# Substitutions in an antibody Fv directed at DNA topoisomerase IV

The target was DNA topoisomerase IV from Flavobacteriales: MKLTFTLLTLLMLSYCYAQDKNCSYFRTGTFSYADKDMPYRIVRDEGIQVETNTDTGDELHTSVEWKSDCEYILTYIKIKYPKRDMNYLLGTKIFVKILETNGNRMKIHVKSNVLDNEYEFIKVDNTFTE

The starting design was an antibody Fv: VH: QVQLQESGPGLVKPSETLSLTCTVSGFSFSDDFDHWVRQAPGKGLEWLGVIAYNGYTSYNTPFTSRLTISVDTSKNQFSLKLSSVTAADTAVYYCARNDQSGTFHWGQGTLVTVSS VL: EIVLTQSPDFQSVTPKEKVTITCRASQSVYFGLHWYQQKPDQSPKLLIKHVKQLISGIPSRFSGSGSGTDFTLTINSLEAEDAATYYCQQIFYPPWTFGQGTKLEIK

This is the structural model for those sequences.
């Protein structure tokens, strides 16, 4: 009886630790990179994401396809206001997996021909600033 | 895995066209990027150009008028043509494939000498 | 075009010392920077992708750091087999240029 209780307690602790992700909160919204040296603003709805380089003004438009609660694929469909030729991106895919969530922050893994890295994003509130 | 092998003439006369083929074996996905890089004797690496899976090409600025990169998907090959060569184009030529993980797979390189 | 400038061009190093090679970009490449090792008569070998991601099979004595315009390759406790030429490459956008190279020799 005591051994059975201890094993169940260990399983419950492991289960709770593994279930801390809240990926649905990040499905849509406005995001920025936690790294301030990454001058991008990301807006994502159910089907389209736009990533704007705030330094240059170019916009990368992707379609969004969710494969699971915490995994989605971006496909580059349009480039607006390019400062240089970026057409090599069109039709390429980015595989994204949400690794961790904490409040308004998420850590993701991004994988493509030119990206294989982890990034931390902050979901931006729509609160008015006084 | 993925293996790349350059092939073509090792000697090219000045003013003629240097032509190389890269044969890729192993698995290939449609969204890999295929590159050519060269290295003159005793010098550093020089990126020449890329062909992307969607047919987009980009060439390094000094080569835009002389360089053509093309692909033959039925043979899993991509090719380099560099026109109007001079002794300055003597180099080891490498092909490389940039896979979906961002990893580059390199050929062994082939020396091309431009000489009369 | 983005120019990458490496420092130093050449370094003669005693085994087991710490070696630092820098790469400076003419404009921000954010995290789009790779490091390569090339030994004589060999193809370039990718060591580190995207600034700090060590490639499988590369010894843990190799590490990378930096962002934006300033990047560093570090070799902790140099071994004789590390004598080679090292290149940085930016992969932020074409042309995907290389640095001029840094040659390491063992004393």
């Amino acid at each position: 009886m005591k051994l059975t209780f201890t094993l169940l307690t260990l399983l419950m602790l492991s289960y709770c630790y593994a279930q801390d992700k809240n990926c649905s909160y990040f499905r849509t919204g406005t995001f920025s990179y936690a790294d301030k040296d990454m001058p991008y603003r990301i807006v994502r709805d159910e089907g389209i994401q736009v990533e704007t380089n705030t330094d240059t003004g170019d916009e990368l438009h992707t379609s969004v396809e969710w494969k699971s609660d915490c995994e989605y694929i971006l496909t580059y469909i349009k480039i607006k206001y390019p400062k240089r030729d970026m057409n090599y991106l069109l039709g390429t895919k980015i595989f994204v997996k949400i690794l961790e969530t904490n409040g308004n922050r998420m850590k993701i893994h991004v994988k493509s021909n030119v990206l294989d890295n982890e990034y931390e994003f902050i979901k931006v509130d729509n609160t008015f600033t006084e | 895995q993925v293996q790349l092998q350059e092939s073509g003439p090792g000697l090219v006369k000045p003013s003629e066209t240097l032509s190389l083929t890269c044969t890729v074996s192993g698995f290939s996905f449609s969204d890999d990027f295929d590159h050519w890089v060269r290295q003159a004797p005793g010098k550093g690496l020089e990126w020449l150009g890329v062909i992307a899976y969607n047919g987009y090409t980009s060439y390094n600025t000094p080569f835009t008028s002389r360089l053509t990169i093309s692909v033959d998907t039925s043979k899993n090959q991509f090719s380099l043509k560099l026109s109007s060569v001079t002794a300055a184009d003597t180099a080891v030529y490498y092909c490389a494939r940039n896979d979906q993980s961002g990893t580059f797979h390199w050929g062994q390189g082939t020396l091309v000498t431009v000489s009369s | 075009e983005i120019v990458l400038t490496q420092s130093p061009d050449f370094q003669s190093v005693t085994p087991k010392e710490k070696v630092t090679i820098t790469c400076r970009a003419s404009q921000s490449v954010y995290f789009g920077l790779h490091w390569y090792q090339q030994k004589p008569d060999q193809s370039p070998k990718l060591l580190i992708k995207h600034v700090k991601q060590l490639i499988s099979g590369i010894p843990s004595r190799f590490s990378g750091s930096g962002s934006g315009t300033d990047f560093t390759l570090t070799i902790n406790s140099l071994e004789a087999e590390d004598a080679a030429t090292y290149y940085c490459q930016q992969i932020f956008y074409p042309p995907w240029t290389f640095g001029q190279g840094t040659k390491l020799e063992i004393k």

The site comprised a short helix (target N87 to L89), a strand (target G91 to K93), a loop (target S112 to L115) and their surroundings. The heavy chain initially faced all three elements, while the light chain also reached target M38, Y40, R84 and D116. Residues are numbered sequentially along each chain, and binder residues are marked heavy or light.

All structures and binding effects described here were computed, and none was measured. Each variant was made from, and compared with, the best design so far, termed the incumbent.

## Heavy F33R + light Y30L

Heavy F33R + light Y30L ranked worse than the starting design. Heavy F33 had rested against target Y88, T92, N113 and V114, and light Y30 against target M38, P39 and Y40. The variant could not be placed reliably. A charge probably suited the partly hydrophobic surface beneath heavy F33 poorly, although either substitution could have been responsible.

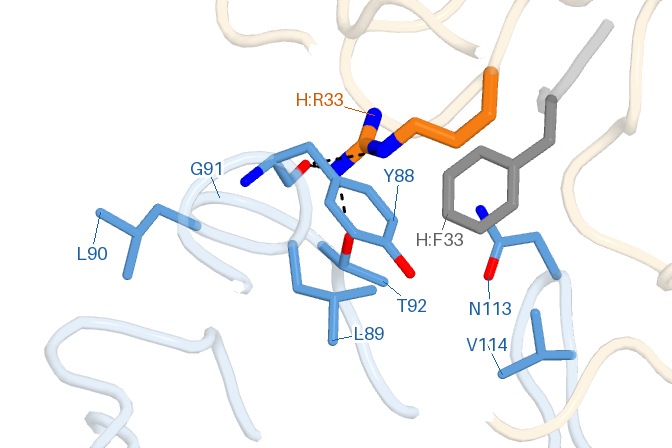
Heavy F33R is shown near target Y88, T92, N113 and V114, with the old side chain gray, the new one orange and target residues blue. Only one of the repeated predictions is pictured each time, with dashes for its possible hydrogen bonds; some don't hold up in repeat predictions, and the text doesn't count them.

## Heavy D31K

Heavy D31K was predicted to be advantageous, and the variant became the incumbent. Both residues made a backbone hydrogen bond to target N113, so that contact did not explain the gain. New packing appeared elsewhere: heavy N98 against target N113, light H50 against target V114, and light Q53 against target D116. The benefit may have come from a closer overall fit.

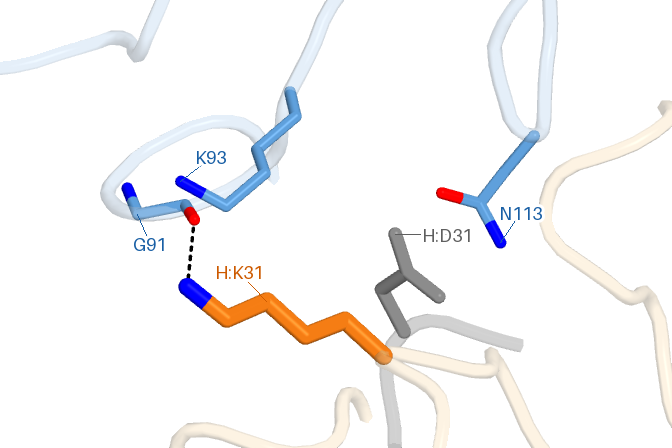
Heavy D31K is shown with target G91, K93 and N113.

## Light W96I

Predicted binding was far weaker with light W96I. The tryptophan in CDR-L3 had touched both target Y88 and V114, and no dependable complex was obtained without it. Isoleucine, although hydrophobic, was probably too small to span helix and loop.

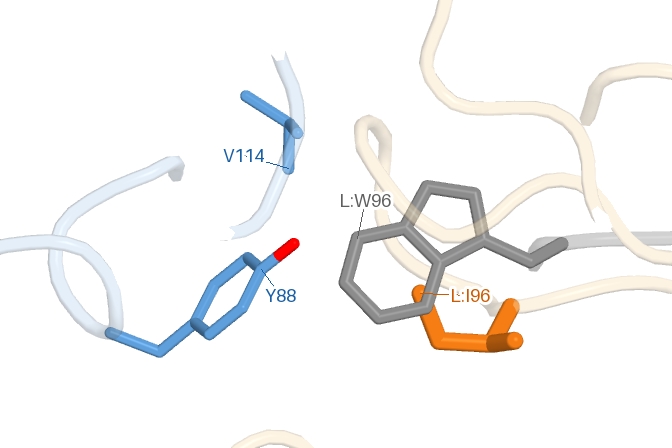
Light W96I appears beside target Y88 and V114.

## Heavy G55L + Y56R

Heavy G55L + Y56R was predicted to be tolerated, but brought no clear gain and was not retained. Neither residue at heavy position 55 made lasting target contact. Heavy Y56 had hydrogen-bonded to target D85 and lain against D85, N87 and Y88; arginine kept the latter two and reached target L90. Heavy A52, N54 and S58 gained contacts with target Y88, perhaps offsetting the lost bond.

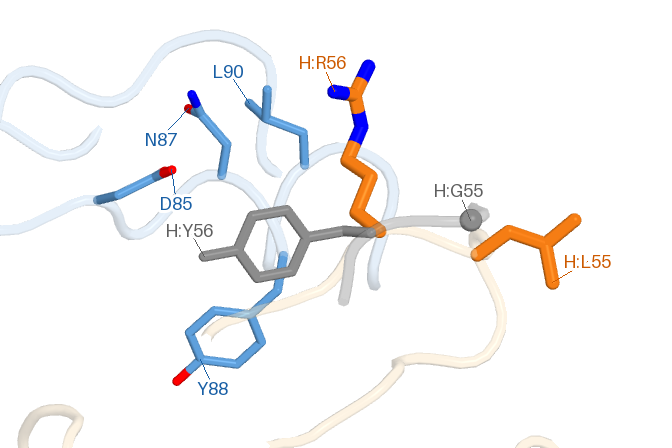
Heavy G55L + Y56R is drawn with target D85, N87, Y88 and L90.

## Heavy K31L + N98Y

The heavy K31L + N98Y variant ranked far worse. Both original residues had hydrogen-bonded to target N113, with heavy N98 also packing against it. The new binding geometry was uncertain. A bulky tyrosine may have disrupted this close polar fit, but its effect was not separated from that of the leucine.

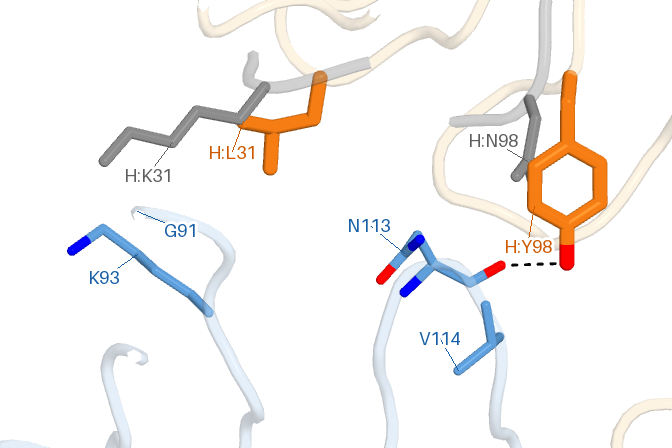
Heavy K31L + N98Y is shown near target G91, K93, N113 and V114.

## Light Y30V + F31I

Light Y30V + F31I was predicted to be severely damaging. In the incumbent, light Y30 contacted target M38 and hydrogen-bonded to target Y40, while light F31 lay against target N117 and Y119. The variant had no well-defined placement. The smaller, branched side chains offered neither ring nor hydroxyl, and plausibly covered this edge of the site less well.

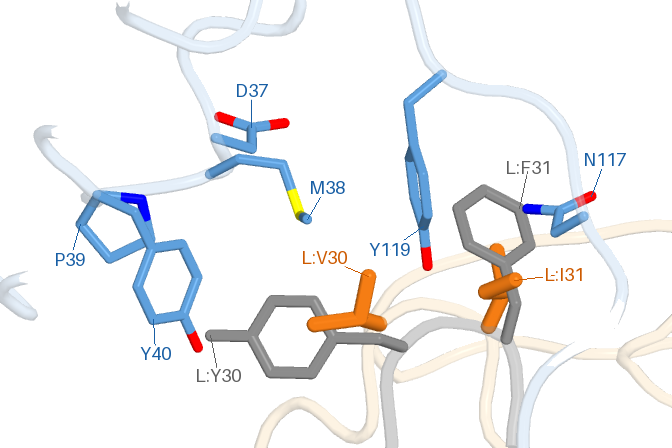
Light Y30V + F31I appears with target M38, Y40, N117 and Y119.

## Heavy S101G

Heavy S101G left the ranking essentially unchanged and was not carried forward. Serine and glycine alike only grazed target K111, S112 and D116, suggesting that the hydroxyl contributed little. Heavy F33 lost its contact with target V114 without evident cost.

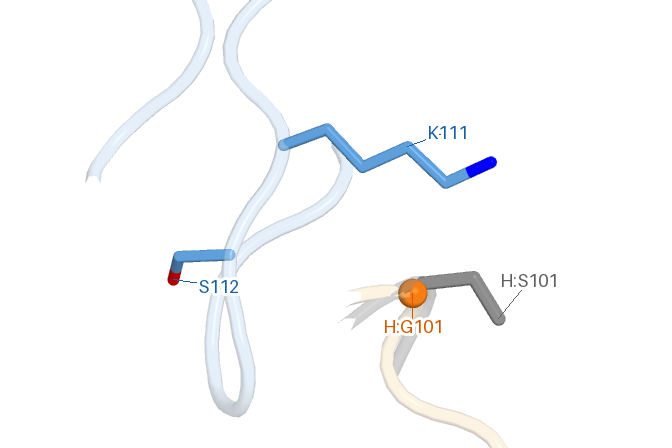
Heavy S101G is drawn beside target K111 and S112.

## Heavy F33Q + Q100M

With heavy F33Q + Q100M, predicted binding was much weaker. Heavy F33 had packed across target Y88, T92, N113 and V114, whereas heavy Q100 merely brushed target F95 and K111 to N113. Loss of the ring thus seemed the likelier cause, though neither substitution was isolated and the variant yielded no trustworthy complex.

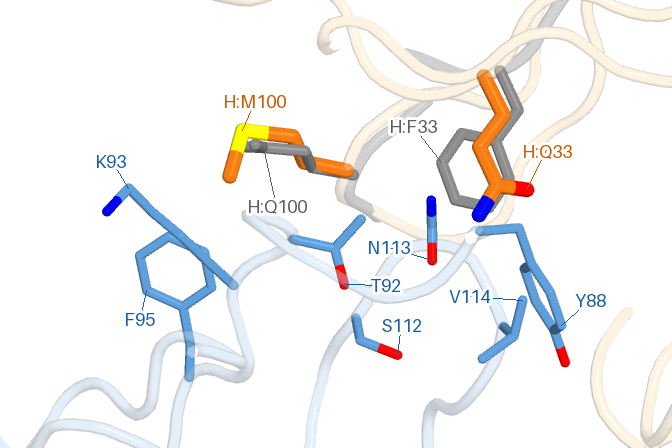
Heavy F33Q + Q100M is shown with target Y88, T92, F95, N113 and V114.

## Heavy D32L

Heavy D32L ranked far below the incumbent. The aspartate had made only marginal contact with target N113, and the variant could not be positioned with confidence, so contacts did not explain the loss. Aspartate may have supported the shape of CDR-H1.

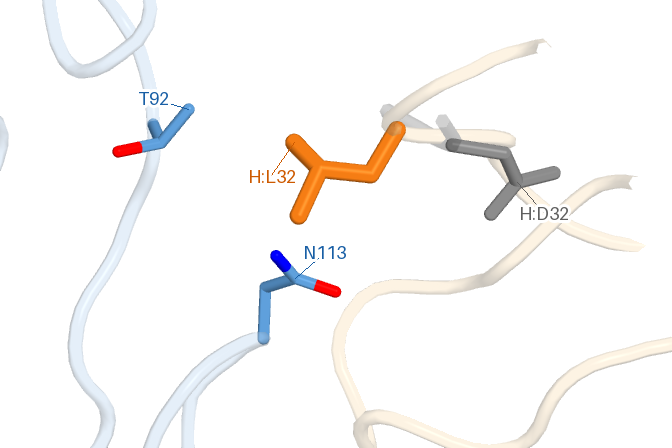
Heavy D32L appears near target T92 and N113.

## Heavy Y56W + Q100G

Heavy Y56W + Q100G was predicted to be highly damaging. The tyrosine had engaged target D85, N87 and Y88, while the glutamine scarcely reached the target. No reliable arrangement emerged for the variant. Tryptophan might have crowded the helix, or glycine might have loosened CDR-H3.

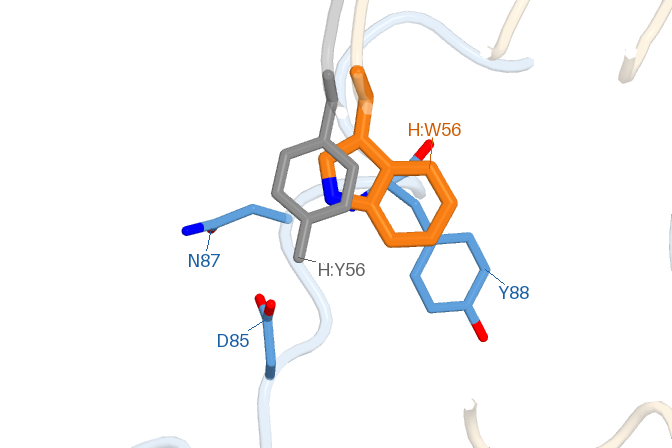
Heavy Y56W, laid onto the earlier design's pose, is shown with target D85, N87 and Y88.

## Heavy A52T

Heavy A52T ranked better and joined heavy D31K in the incumbent. Alanine had hardly reached target Y88, whereas the larger threonine packed against it, probably filling a small gap. Nearby, heavy Y53 left target G91 and hydrogen-bonded to the backbone of target K93 instead, while heavy N54 settled against target G91. Heavy N98 lost its packing against target N113.

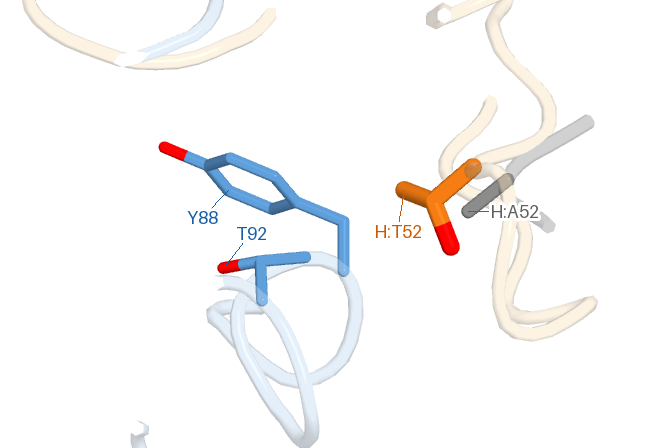
Heavy A52T is drawn with target Y88 and T92.

## Heavy Y56R

Predicted binding was far stronger with heavy Y56R alone, which was carried forward. By this stage the tyrosine contacted target N87, Y88 and L90 and no longer bonded to target D85. Arginine lay against target Y88 and L90 without forming a salt bridge. Heavy F33 gained packing against target L89, heavy V50 against target Y88, and light P94 against target M86.

The flexible side chain may have let the helix seat more closely. The same substitution had brought no gain alongside heavy G55L and before heavy A52T, so its benefit apparently depended on its neighbours.

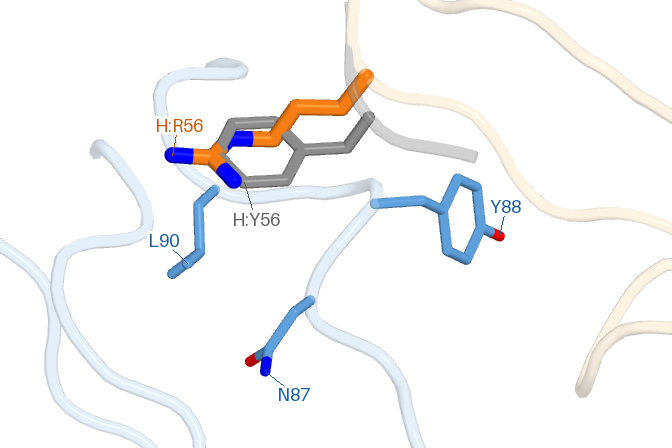
Heavy Y56R is shown beside target N87, Y88 and L90.

## Heavy N54V + light F92R

Heavy N54V + light F92R was predicted to be advantageous, and both substitutions entered the incumbent. Valine kept the packing against target G91 but gave up asparagine's hydrogen bonds to the backbone of target L90 and G91. Light F92 had only skimmed target M86, and arginine was similarly peripheral, near target Y40 and M86. Heavy K31 gained contact with target K93. These contacts did not clearly explain the improvement, and neither substitution could be credited alone.

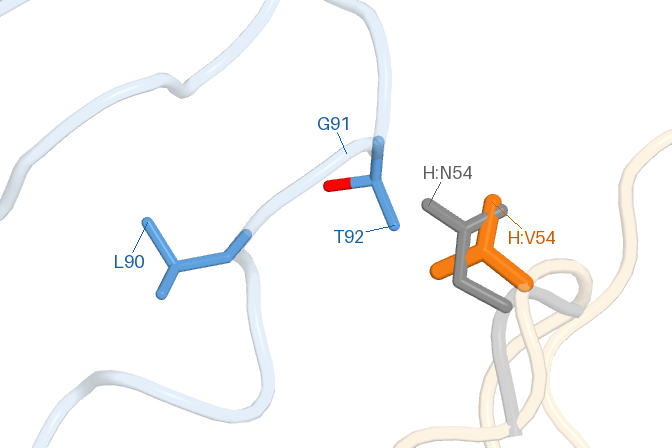
Heavy N54V appears with target L90, G91 and T92.

## Heavy F33L + R56G

The heavy F33L + R56G variant ranked far worse. Phenylalanine had covered target L89, T92, N113 and V114, of which leucine retained only N113. Glycine lost arginine's packing against target Y88 and L90. Heavy S101 and light H50 gained contacts, but light K49 came near the like charge of target K111. Reduced packing at both substituted positions was the simplest interpretation.

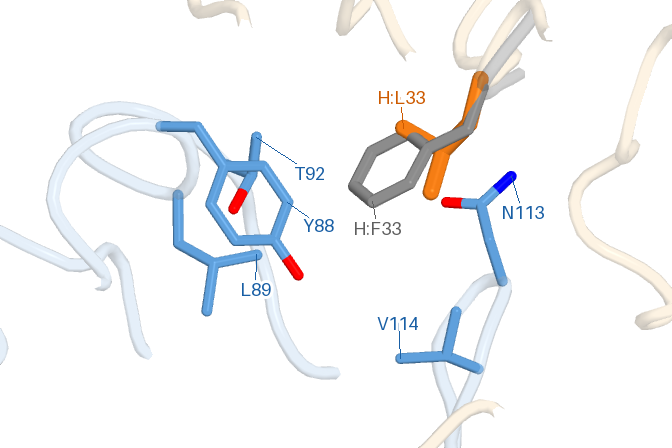
Heavy F33L is drawn with target Y88, L89, T92, N113 and V114.

## Light Y93D

Light Y93D was predicted to be tolerated, ranking about level with the incumbent, which stayed in place. Tyrosine had packed against target R84 and M86; aspartate kept the latter contact and formed a salt bridge with the former. However, light Q27 lost its hydrogen bond to target R84, light R92 lay near that same positive charge, and heavy K31 left target K93. These changes may have cancelled out.

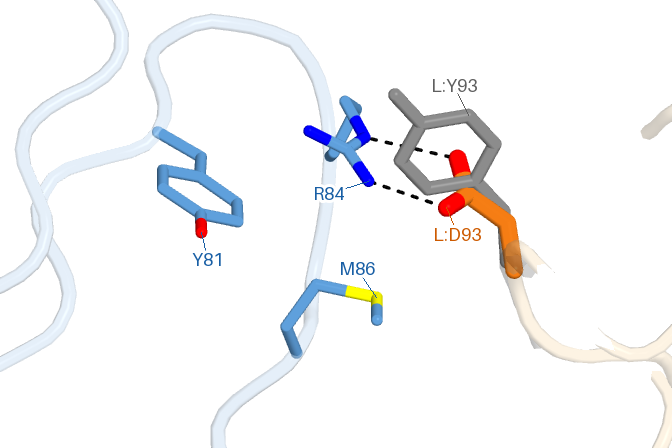
Light Y93D is shown near target Y81, R84 and M86.

## The resulting design and the target's preferences

The best design carried heavy D31K + A52T + N54V + Y56R with light F92R, and ranked far better than the start. Its interface was modelled with confidence.

Its sequence was: VH: QVQLQESGPGLVKPSETLSLTCTVSGFSFSKDFDHWVRQAPGKGLEWLGVITYVGRTSYNTPFTSRLTISVDTSKNQFSLKLSSVTAADTAVYYCARNDQSGTFHWGQGTLVTVSS VL: EIVLTQSPDFQSVTPKEKVTITCRASQSVYFGLHWYQQKPDQSPKLLIKHVKQLISGIPSRFSGSGSGTDFTLTINSLEAEDAATYYCQQIRYPPWTFGQGTKLEIK

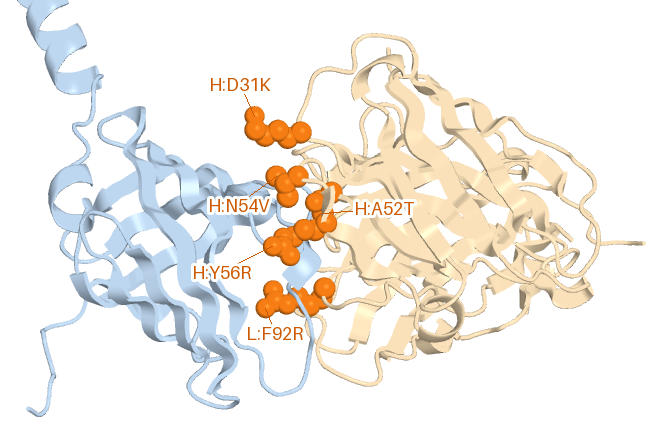
The whole final complex is shown with the target pale blue, the binder pale orange and side chains differing from the start as orange spheres.

The predictions favored large aromatic residues between the target's helix and V114, namely light W96 and, on evidence from paired substitutions only, heavy F33. Around target Y88 and L90, they favored threonine at heavy 52 and arginine at heavy 56, with heavy G55 retained. Near target N113, lysine was preferred to aspartate at heavy 31, and the best design kept the small polar heavy D32 and N98. Valine at heavy 54 and arginine at light 92 were favored as a pair.

Heavy 101 accepted glycine and light 93 accepted aspartate, although the added salt bridge brought no net predicted gain. The predictions argued against shrinking light W96 or placing leucine at heavy 32. They also disfavored three paired changes in particular: removing both rings at light 30 and 31, shortening heavy 33 and 56, and combining tryptophan at heavy 56 with glycine at heavy 100.